# Fitting a minibinder to a LeuA allosteric domain

Target sequence: MNKNPQGSFAISVRLANEDRSIGAEREAAGTGEDSLEVPANTALGVIQQFLRAGREDGPSVVLRFLSARRLRHPQHDTVVVLVEAVVRGRQIPLTGAASVSDGVERTSILAMLQATNAFVASSLV

Starting binder sequence: SEEEDENEVSVPSPAEGPDGRLYVLVSSLRQPSDGEFIIEFRLYRVGEDEPVKARPFRFRVRRR

Predicted complex (target, then binder):
């Protein structure tokens, strides 16, 4: 993450496989909730592009970012992300969580991966 | 080094493939530099130690 002296920053997320890479870059101002939501939402966008690239026909699936929150417990510091999958007009809640150890932005992306892994696994088989 | 910063997120819920076998997706996150993140997906058949060889995610074109 690149931080601007004025408190803004840039996040670049790339998803790679053997033949292709899909990427997105976002800028956000400040810290706090932007440090949670922008990394998680950027990762969600890359995952969404990946899923869309894999489907040429069939039901449309939309993944919508709802929120990211940090739960600070003295012995357990956690980021929780909430995502909504929309499948044929039905809304399905998805949740992911990860413990903070090496940075909040990294942790928010890990939580997003956990939230979406089941949909990704289903698309690969 | 950046390789030491890798994290893995696995989903323990296996997915059934069209071949009737069970598969598990392992997702990993690397951070080679500040503000740069790389996601990688590796697919394993349950009971195998090596991932299904990374191949392009192939999509069937359905005829109308």
């Amino acid at each position: 993450m690149n931080k601007n002296p004025q408190g803004s920053f840039a996040i670049s997320v790339r998803l790679a496989n053997e033949d292709r890479s899909i990427g997105a870059e976002r800028e956000a101002a400040g810290t706090g909730e932007d440090s949670l939501e922008v990394p998680a939402n950027t990762a969600l966008g890359v995952i969404q592009q990946f899923l869309r690239a894999g489907r040429e026909d069939g039901p449309s699936v939309v993944l919508r970012f709802l929120s990211a929150r940090r739960l600070r417990h003295p012995q357990h510091d956690t980021v929780v992300v909430l995502v909504e999958a929309v499948v044929r007009g039905r809304q399905i809640p998805l949740t992911g969580a990860a413990s903070v150890s090496d940075g909040v932005e990294r942790t928010s992306i890990l939580a997003m991966l956990q939230a979406t892994n089941a949909f990704v696994a289903s698309s690969l088989v | 080094s950046e390789e030491e910063d890798e994290n893995e997120v696995s989903v323990p819920s296996p997915a059934e493939g069209p071949d009737g076998r069970l598969y598990v997706l392992v997702s990993s996150l690397r951070q080679p530099s500040d503000g740069e993140f790389i996601i990688e997906f590796r697919l394993y058949r349950v009971g195998e130690d090596e991932p299904v060889k990374a191949r392009p995610f192939r999509f069937r074109v359905r005829r109308r």

The target is a Gemmatimonadota bacterium protein containing the allosteric (dimerisation) domain of 2-isopropylmalate synthase, LeuA. The 64-residue binder lays a four-stranded sheet across target helices bearing Phe50 and the stretch from Glu105 to Leu124, and pairs with a target strand at Ser12 and Arg14. All structures and outcomes here are computed, and none has been checked by experiment.

Each mutant is compared with the baseline, the best design so far, and its edits are dropped unless stated otherwise. Edited residues always belong to the binder.

## The face and edges of the sheet

What follows from changing phenylalanine 57 to leucine, where the ring rests on target Asn17, Phe50 and Leu124? The edit is predicted to be neutral. Leucine reaches the same residues, so a smaller hydrophobic side chain seems sufficient in this pose.

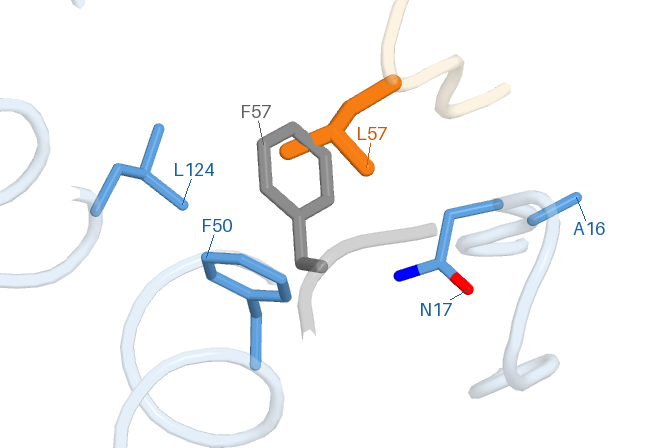
Phenylalanine 57 (gray) to leucine (orange), with target Asn17, Phe50 and Leu124 in blue. Only one of the repeated predictions is pictured each time, with dashes for its possible hydrogen bonds; the text follows the consensus of the predictions, so the two can differ.

What about glycine 17 to aspartate, phenylalanine 41 to methionine and leucine 43 to isoleucine? Gly17 grazes target Val125, Phe41 meets target Leu15, Phe50 and Val120, and Leu43 meets target Leu124 and Val125. The combination is expected to hurt greatly. No reliable pose emerges; added charge or reshaped hydrophobic packing could be responsible.

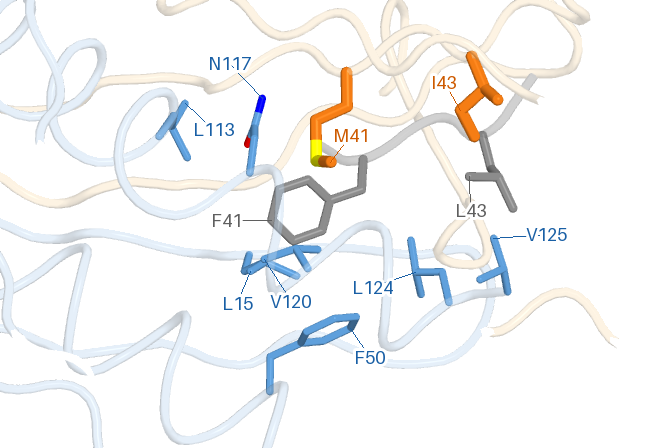
Phenylalanine 41 to methionine and leucine 43 to isoleucine, with target Phe50, Val120 and Leu124.

Does valine 61 to tyrosine matter, at a position without stable target contact? It is predicted to be neutral. Tyrosine finds no lasting partner either, which probably explains the indifference.

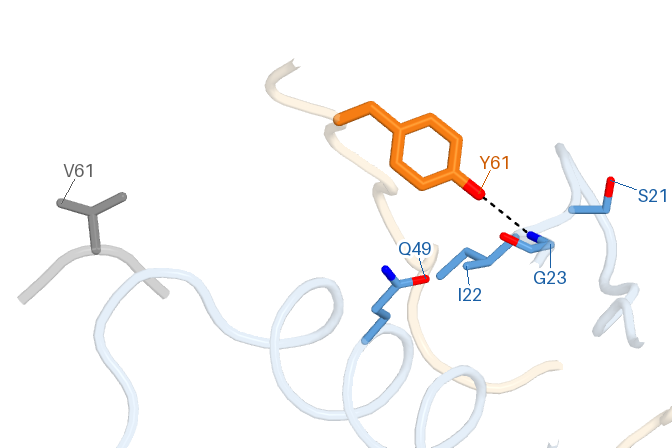
Valine 61 to tyrosine, with target Ile22 and Gln49.

How do leucine 29 to phenylalanine, serine 33 to alanine and isoleucine 38 to valine fare? Leu29 lies against target Arg106, Ile109 and Leu110, Ile38 touches target Arg14, and loop residue Ser33 has no steady partner. The mutant is a poorer predicted binder. Phe29 misses target Ile109 and the shorter Val38 loses target Arg14; either loss may contribute.

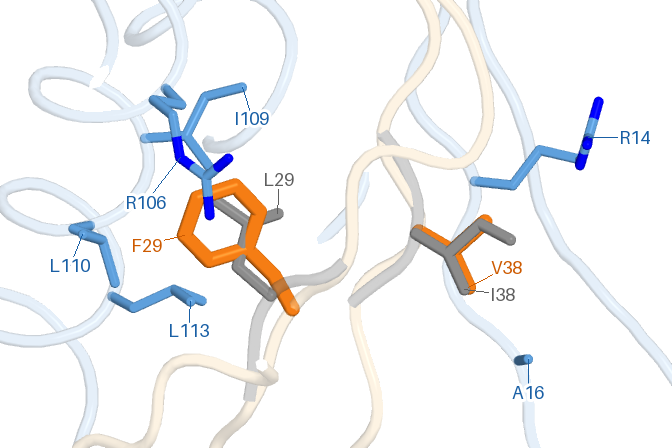
Leucine 29 to phenylalanine and isoleucine 38 to valine, with target Arg14, Arg106 and Ile109.

What does proline 56 to arginine do in the fourth strand, where proline just brushes target Glu18? The edit is predicted to be beneficial and joins the baseline. Arginine only skims target Ala16 and Glu18, but the pose shifts, and binder Leu25 gains target Phe50 and a backbone hydrogen bond to target Asn117. Proline lacks a backbone NH, so removing it may let the strand settle better.

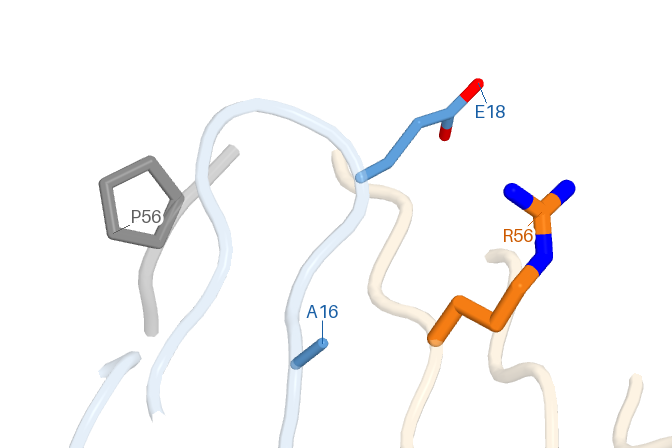
Proline 56 to arginine, with target Ala16 and Glu18.

## Around target Phe50 and the C-terminal helix

What comes of tyrosine 23 to phenylalanine, at a ring leaning on target Val125? It is predicted to be strongly deleterious, and the complex cannot be placed reliably. Only the hydroxyl is removed, which suggests it matters, though the contacts do not explain why.

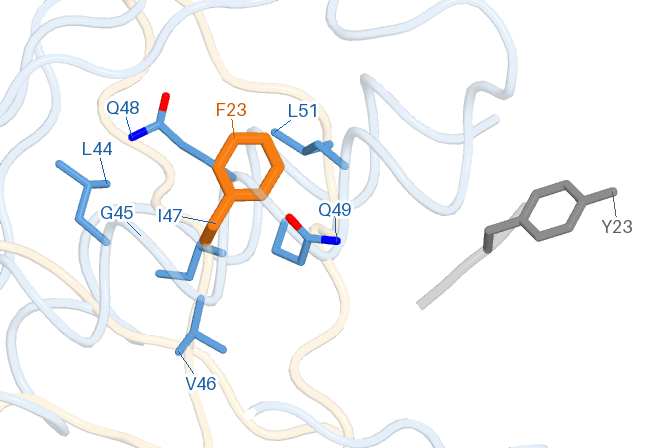
Tyrosine 23 to phenylalanine, with target Val46, Ile47 and Gln49.

How about glycine 17 to alanine, lysine 53 to leucine and arginine 55 to glutamine? Gly17 grazes target Val125, Lys53 and Arg55 both lie on target Phe50, and Arg55 also reaches target Asn17. This is a far poorer predicted binder, with no dependable pose. Disturbed packing around target Phe50 is plausible, but the edits are not separated.

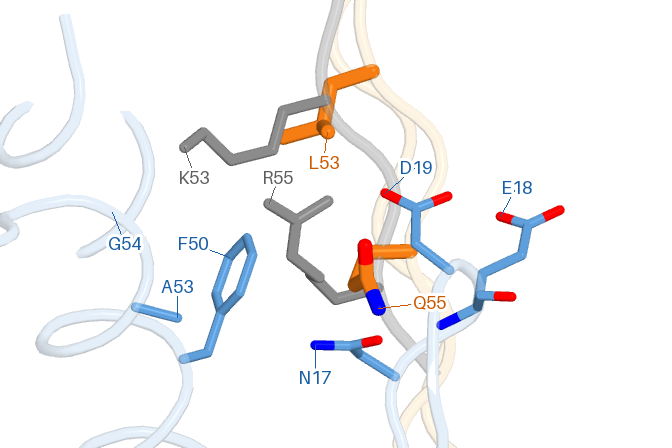
Arginine 55 to glutamine and lysine 53 to leucine, with target Asn17 and Phe50.

What results from alanine 15 to serine, leucine 25 to tyrosine and phenylalanine 41 to glutamine? Ala15 touches target Ala121 and Ser122; Leu25, target Phe50, Asn117, Val120 and Ala121; and Phe41, target Ile47, Phe50 and Leu113. The set is expected to hurt badly. In a shifted pose, Ser15 disengages, Tyr25 loses target Phe50 and Gln41 merely brushes target Asn117. More polar side chains probably suit this greasy surface poorly.

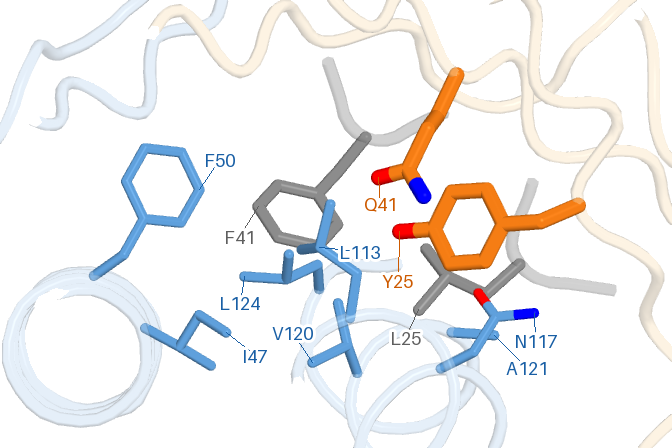
Leucine 25 to tyrosine and phenylalanine 41 to glutamine, with target Phe50, Leu113 and Asn117.

And leucine 43 to phenylalanine, now that leucine only grazes target Val125? The edit is predicted to be severely deleterious. No convincing pose forms, perhaps because the ring is too bulky for this spot.

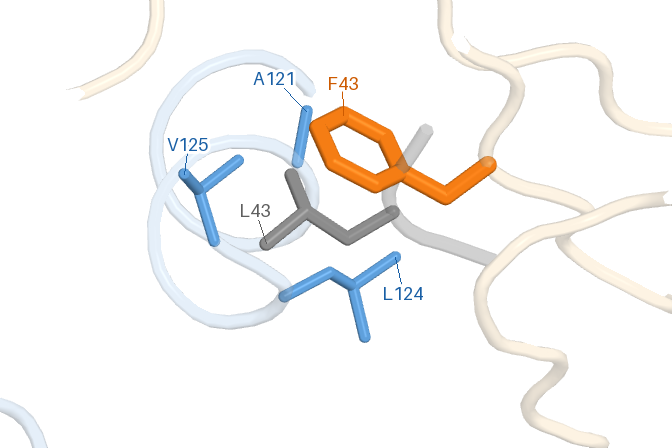
Leucine 43 to phenylalanine, with target Leu124 and Val125.

What happens with aspartate 5 to glutamate, leucine 25 to glutamate and arginine 55 to serine? Asp5 has a backbone hydrogen bond to target Arg106, Leu25 sits among target Phe50, Asn117, Val120 and Ala121, and Arg55 touches target Asn17 and Phe50. The mutant is a much poorer predicted binder. Its placement is uncertain, but burying a charge at position 25 is a likely cost.

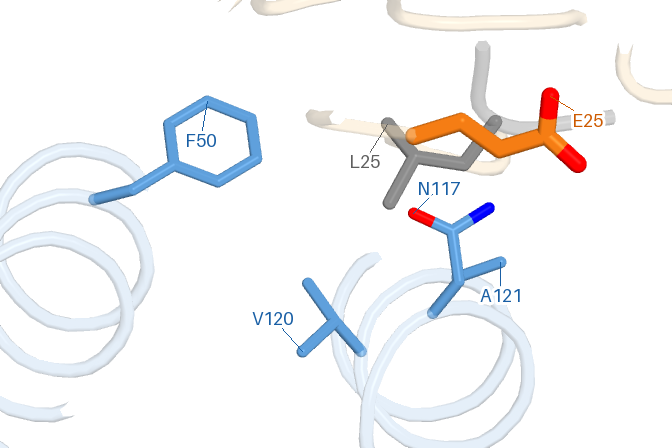
Leucine 25 to glutamate, with target Phe50, Val120 and Ala121.

What is the effect of lysine 53 to serine alone, where lysine lies along target Phe50? It is expected to hurt. Serine holds no contact, the pose shifts, and binder Leu25 also leaves target Phe50. Lysine's long hydrocarbon stem appears to help cover that ring.

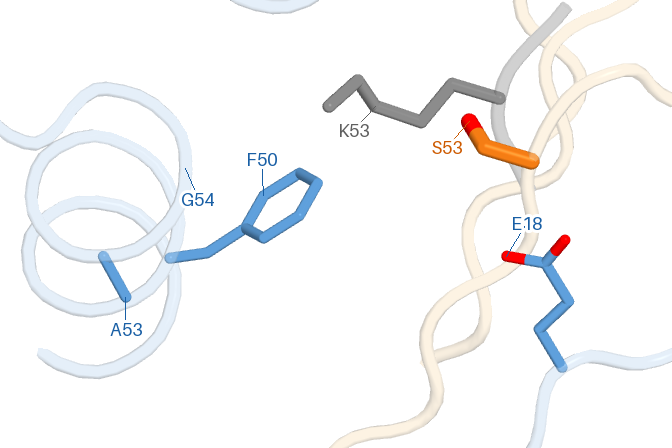
Lysine 53 to serine, with target Phe50, Ala53 and Gly54.

How do leucine 25 to arginine, phenylalanine 41 to aspartate and arginine 60 to asparagine compare? Leu25 and Phe41 share the hydrophobic patch around target Phe50, while Arg60 skims target Ile11 and Ser12. The combination is predicted to be deleterious. The binder slides: Arg25 hydrogen-bonds to the backbone of target Ala121, Asp41 meets target Leu124, and Asn60 pairs backbones with target Ser12. These contacts apparently cannot repay the lost hydrophobic packing.

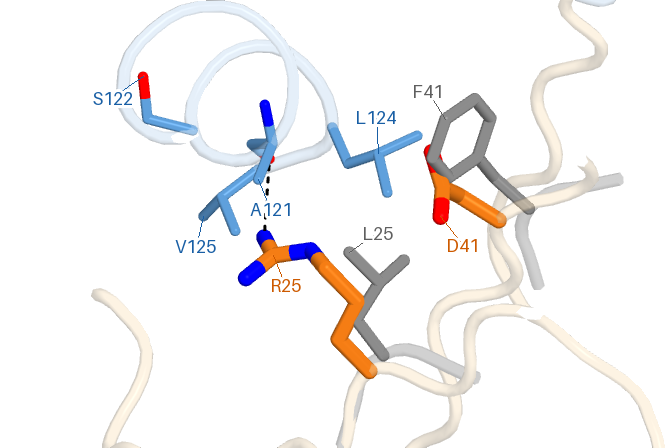
Leucine 25 to arginine and phenylalanine 41 to aspartate, with target Ala121 and Leu124.

## The target's strand and the helix near Arg106

What about glutamate 40 to asparagine, arginine 60 to glutamine and arginine 63 to valine? Glu40 has no steady target partner, Arg60 brushes target Ile11 and Ser12, and Arg63 brushes target Glu105. The edits are expected to hurt greatly. In a different pose, Gln60 pairs backbones with target Arg14, and Val63 rests on target Ile11 and Glu105. The original charges may help set the strand's alignment.

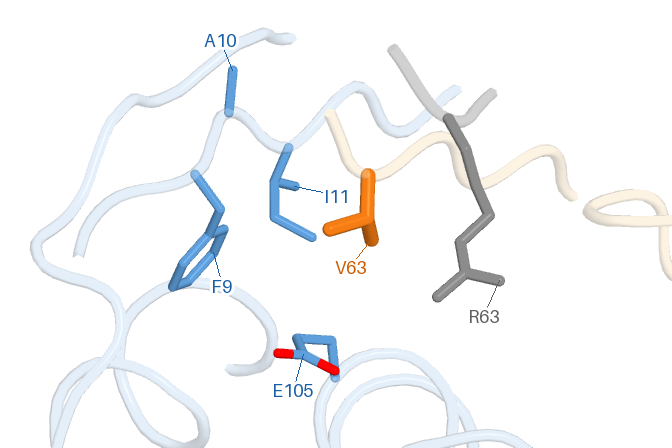
Arginine 63 to valine, with target Ile11 and Glu105.

Where do valine 9 to glycine, alanine 15 to isoleucine and leucine 29 to arginine lead? Val9 covers target Leu113, Gln114 and Asn117; Ala15, target Ala121 and Ser122; and Leu29, target Arg106, Ile109 and Leu110. The result is a poorer predicted binder. The pose moves, Gly9 and Ile15 lose contact, and Arg29 only grazes target Leu110, suggesting a loosened hold along the helix.

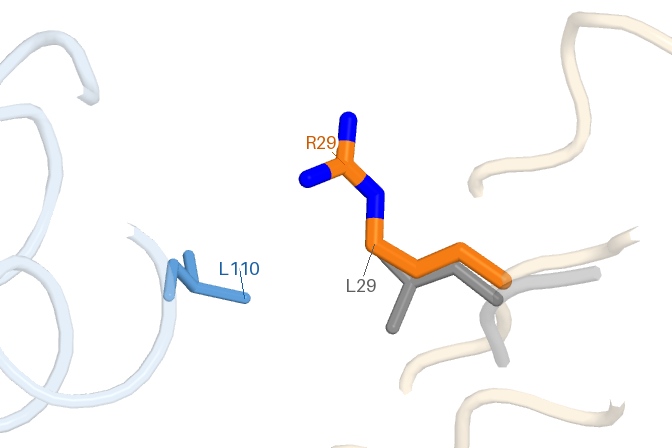
Leucine 29 to arginine, with target Leu110.

What does phenylalanine 37 to isoleucine do, where the ring spans target Glu105, Arg106 and Ile109? It is predicted to be highly deleterious. Isoleucine keeps only target Ile109, so the ring's breadth and reach seem to matter beyond simple hydrophobicity.

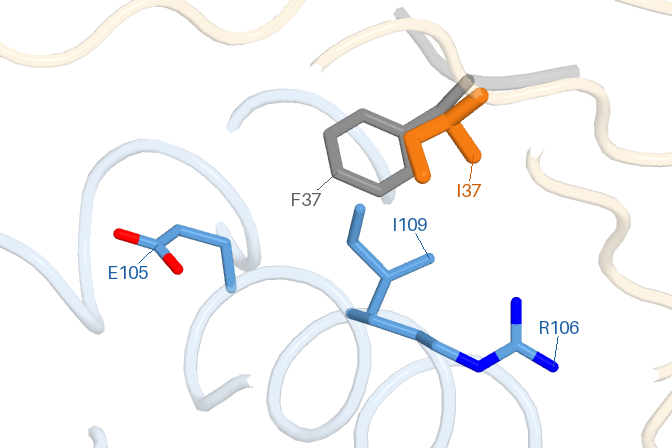
Phenylalanine 37 to isoleucine, with target Glu105, Arg106 and Ile109.

## Between target Phe50 and Asn117

How do proline 12 to arginine, glycine 17 to alanine and arginine 55 to glutamine fare? Pro12 has no stable target contact, Gly17 grazes target Val125, and Arg55 touches target Asn17 and Phe50. The mutant is a far better predicted binder and becomes the baseline. Arg12 brushes target Asn117, Ala17 settles on target Val125, and Gln55 keeps target Phe50.

The edits at 17 and 55 also appear in the much poorer mutant carrying Leu53. The difference may therefore lie in keeping Lys53, in freeing the first strand of a proline, or in both.

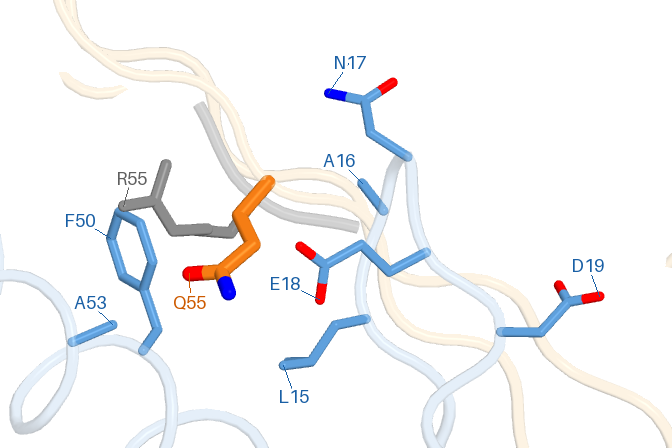
Arginine 55 to glutamine, with target Asn17 and Phe50.

What follows from leucine 25 to phenylalanine, phenylalanine 57 to isoleucine and arginine 60 to lysine? Leu25 bridges target Phe50 and the Asn117 helix, Phe57 now meets target Leu15, Val46, Gln49 and Phe50, and Arg60 skims target Ala10 to Ser12. The set is expected to hurt severely. As the pose shifts, Phe25 keeps only target Asn117 and Ala121, Ile57 moves to target Leu110, and Lys60 disengages. Lost packing around target Phe50 is a likely cause.

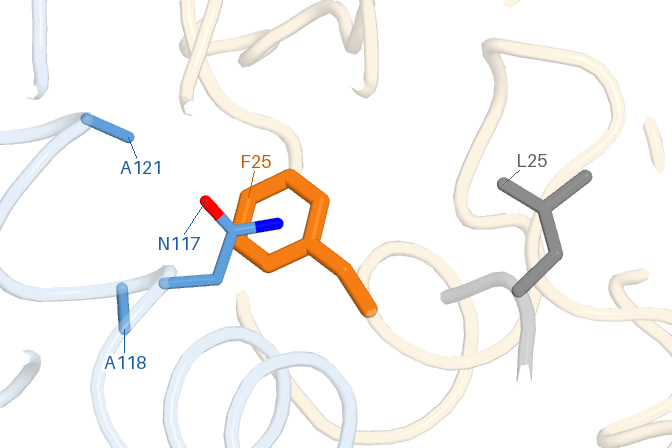
Leucine 25 to phenylalanine, with target Asn117, Ala118 and Ala121.

## The whole interface

The best design, a far better predicted binder than the start, carries proline 12 to arginine, glycine 17 to alanine, arginine 55 to glutamine and proline 56 to arginine.

Final sequence: SEEEDENEVSVRSPAEAPDGRLYVLVSSLRQPSDGEFIIEFRLYRVGEDEPVKAQRFRFRVRRR

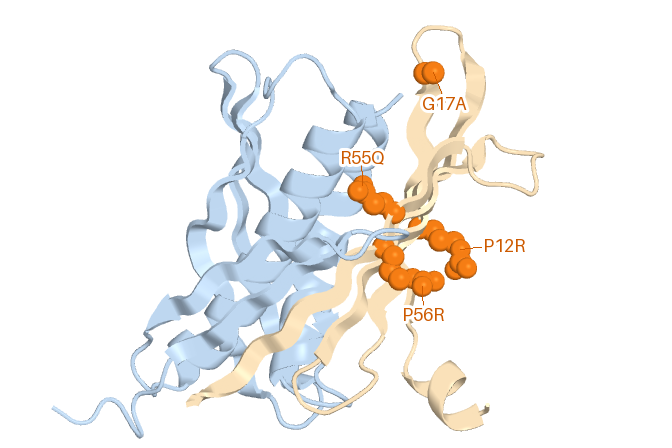
The final complex, with the target pale blue, the binder pale orange and the edited side chains as orange spheres.

The predictions favor a well-fitted hydrophobic sheet face. Binder Leu25, Phe41 and Phe57 surround target Phe50, joined by Gln55 and the long side chain of Lys53. Binder Leu29, Ile39 and an aromatic ring at 37 cover target Ile109, while binder Ala15, Ala17, Tyr23 and Leu43 enclose target Val125.

Polar contacts complete the modelled fit. Binder Ser13 and Ser27 hydrogen-bond to target Asn117, binder Arg56 and Arg58 pair backbones with target Ala16 and Arg14, and binder Arg63 and Arg64 form salt bridges with target Glu105 and Glu25.

In the binder, single edits argue against proline at 56, phenylalanine at 23 or 43, isoleucine at 37 and serine at 53. Combined edits suggest, less firmly, avoiding proline at 12, polar or charged residues at 25, 29 and 41, and rings in place of leucine at 25 and 29.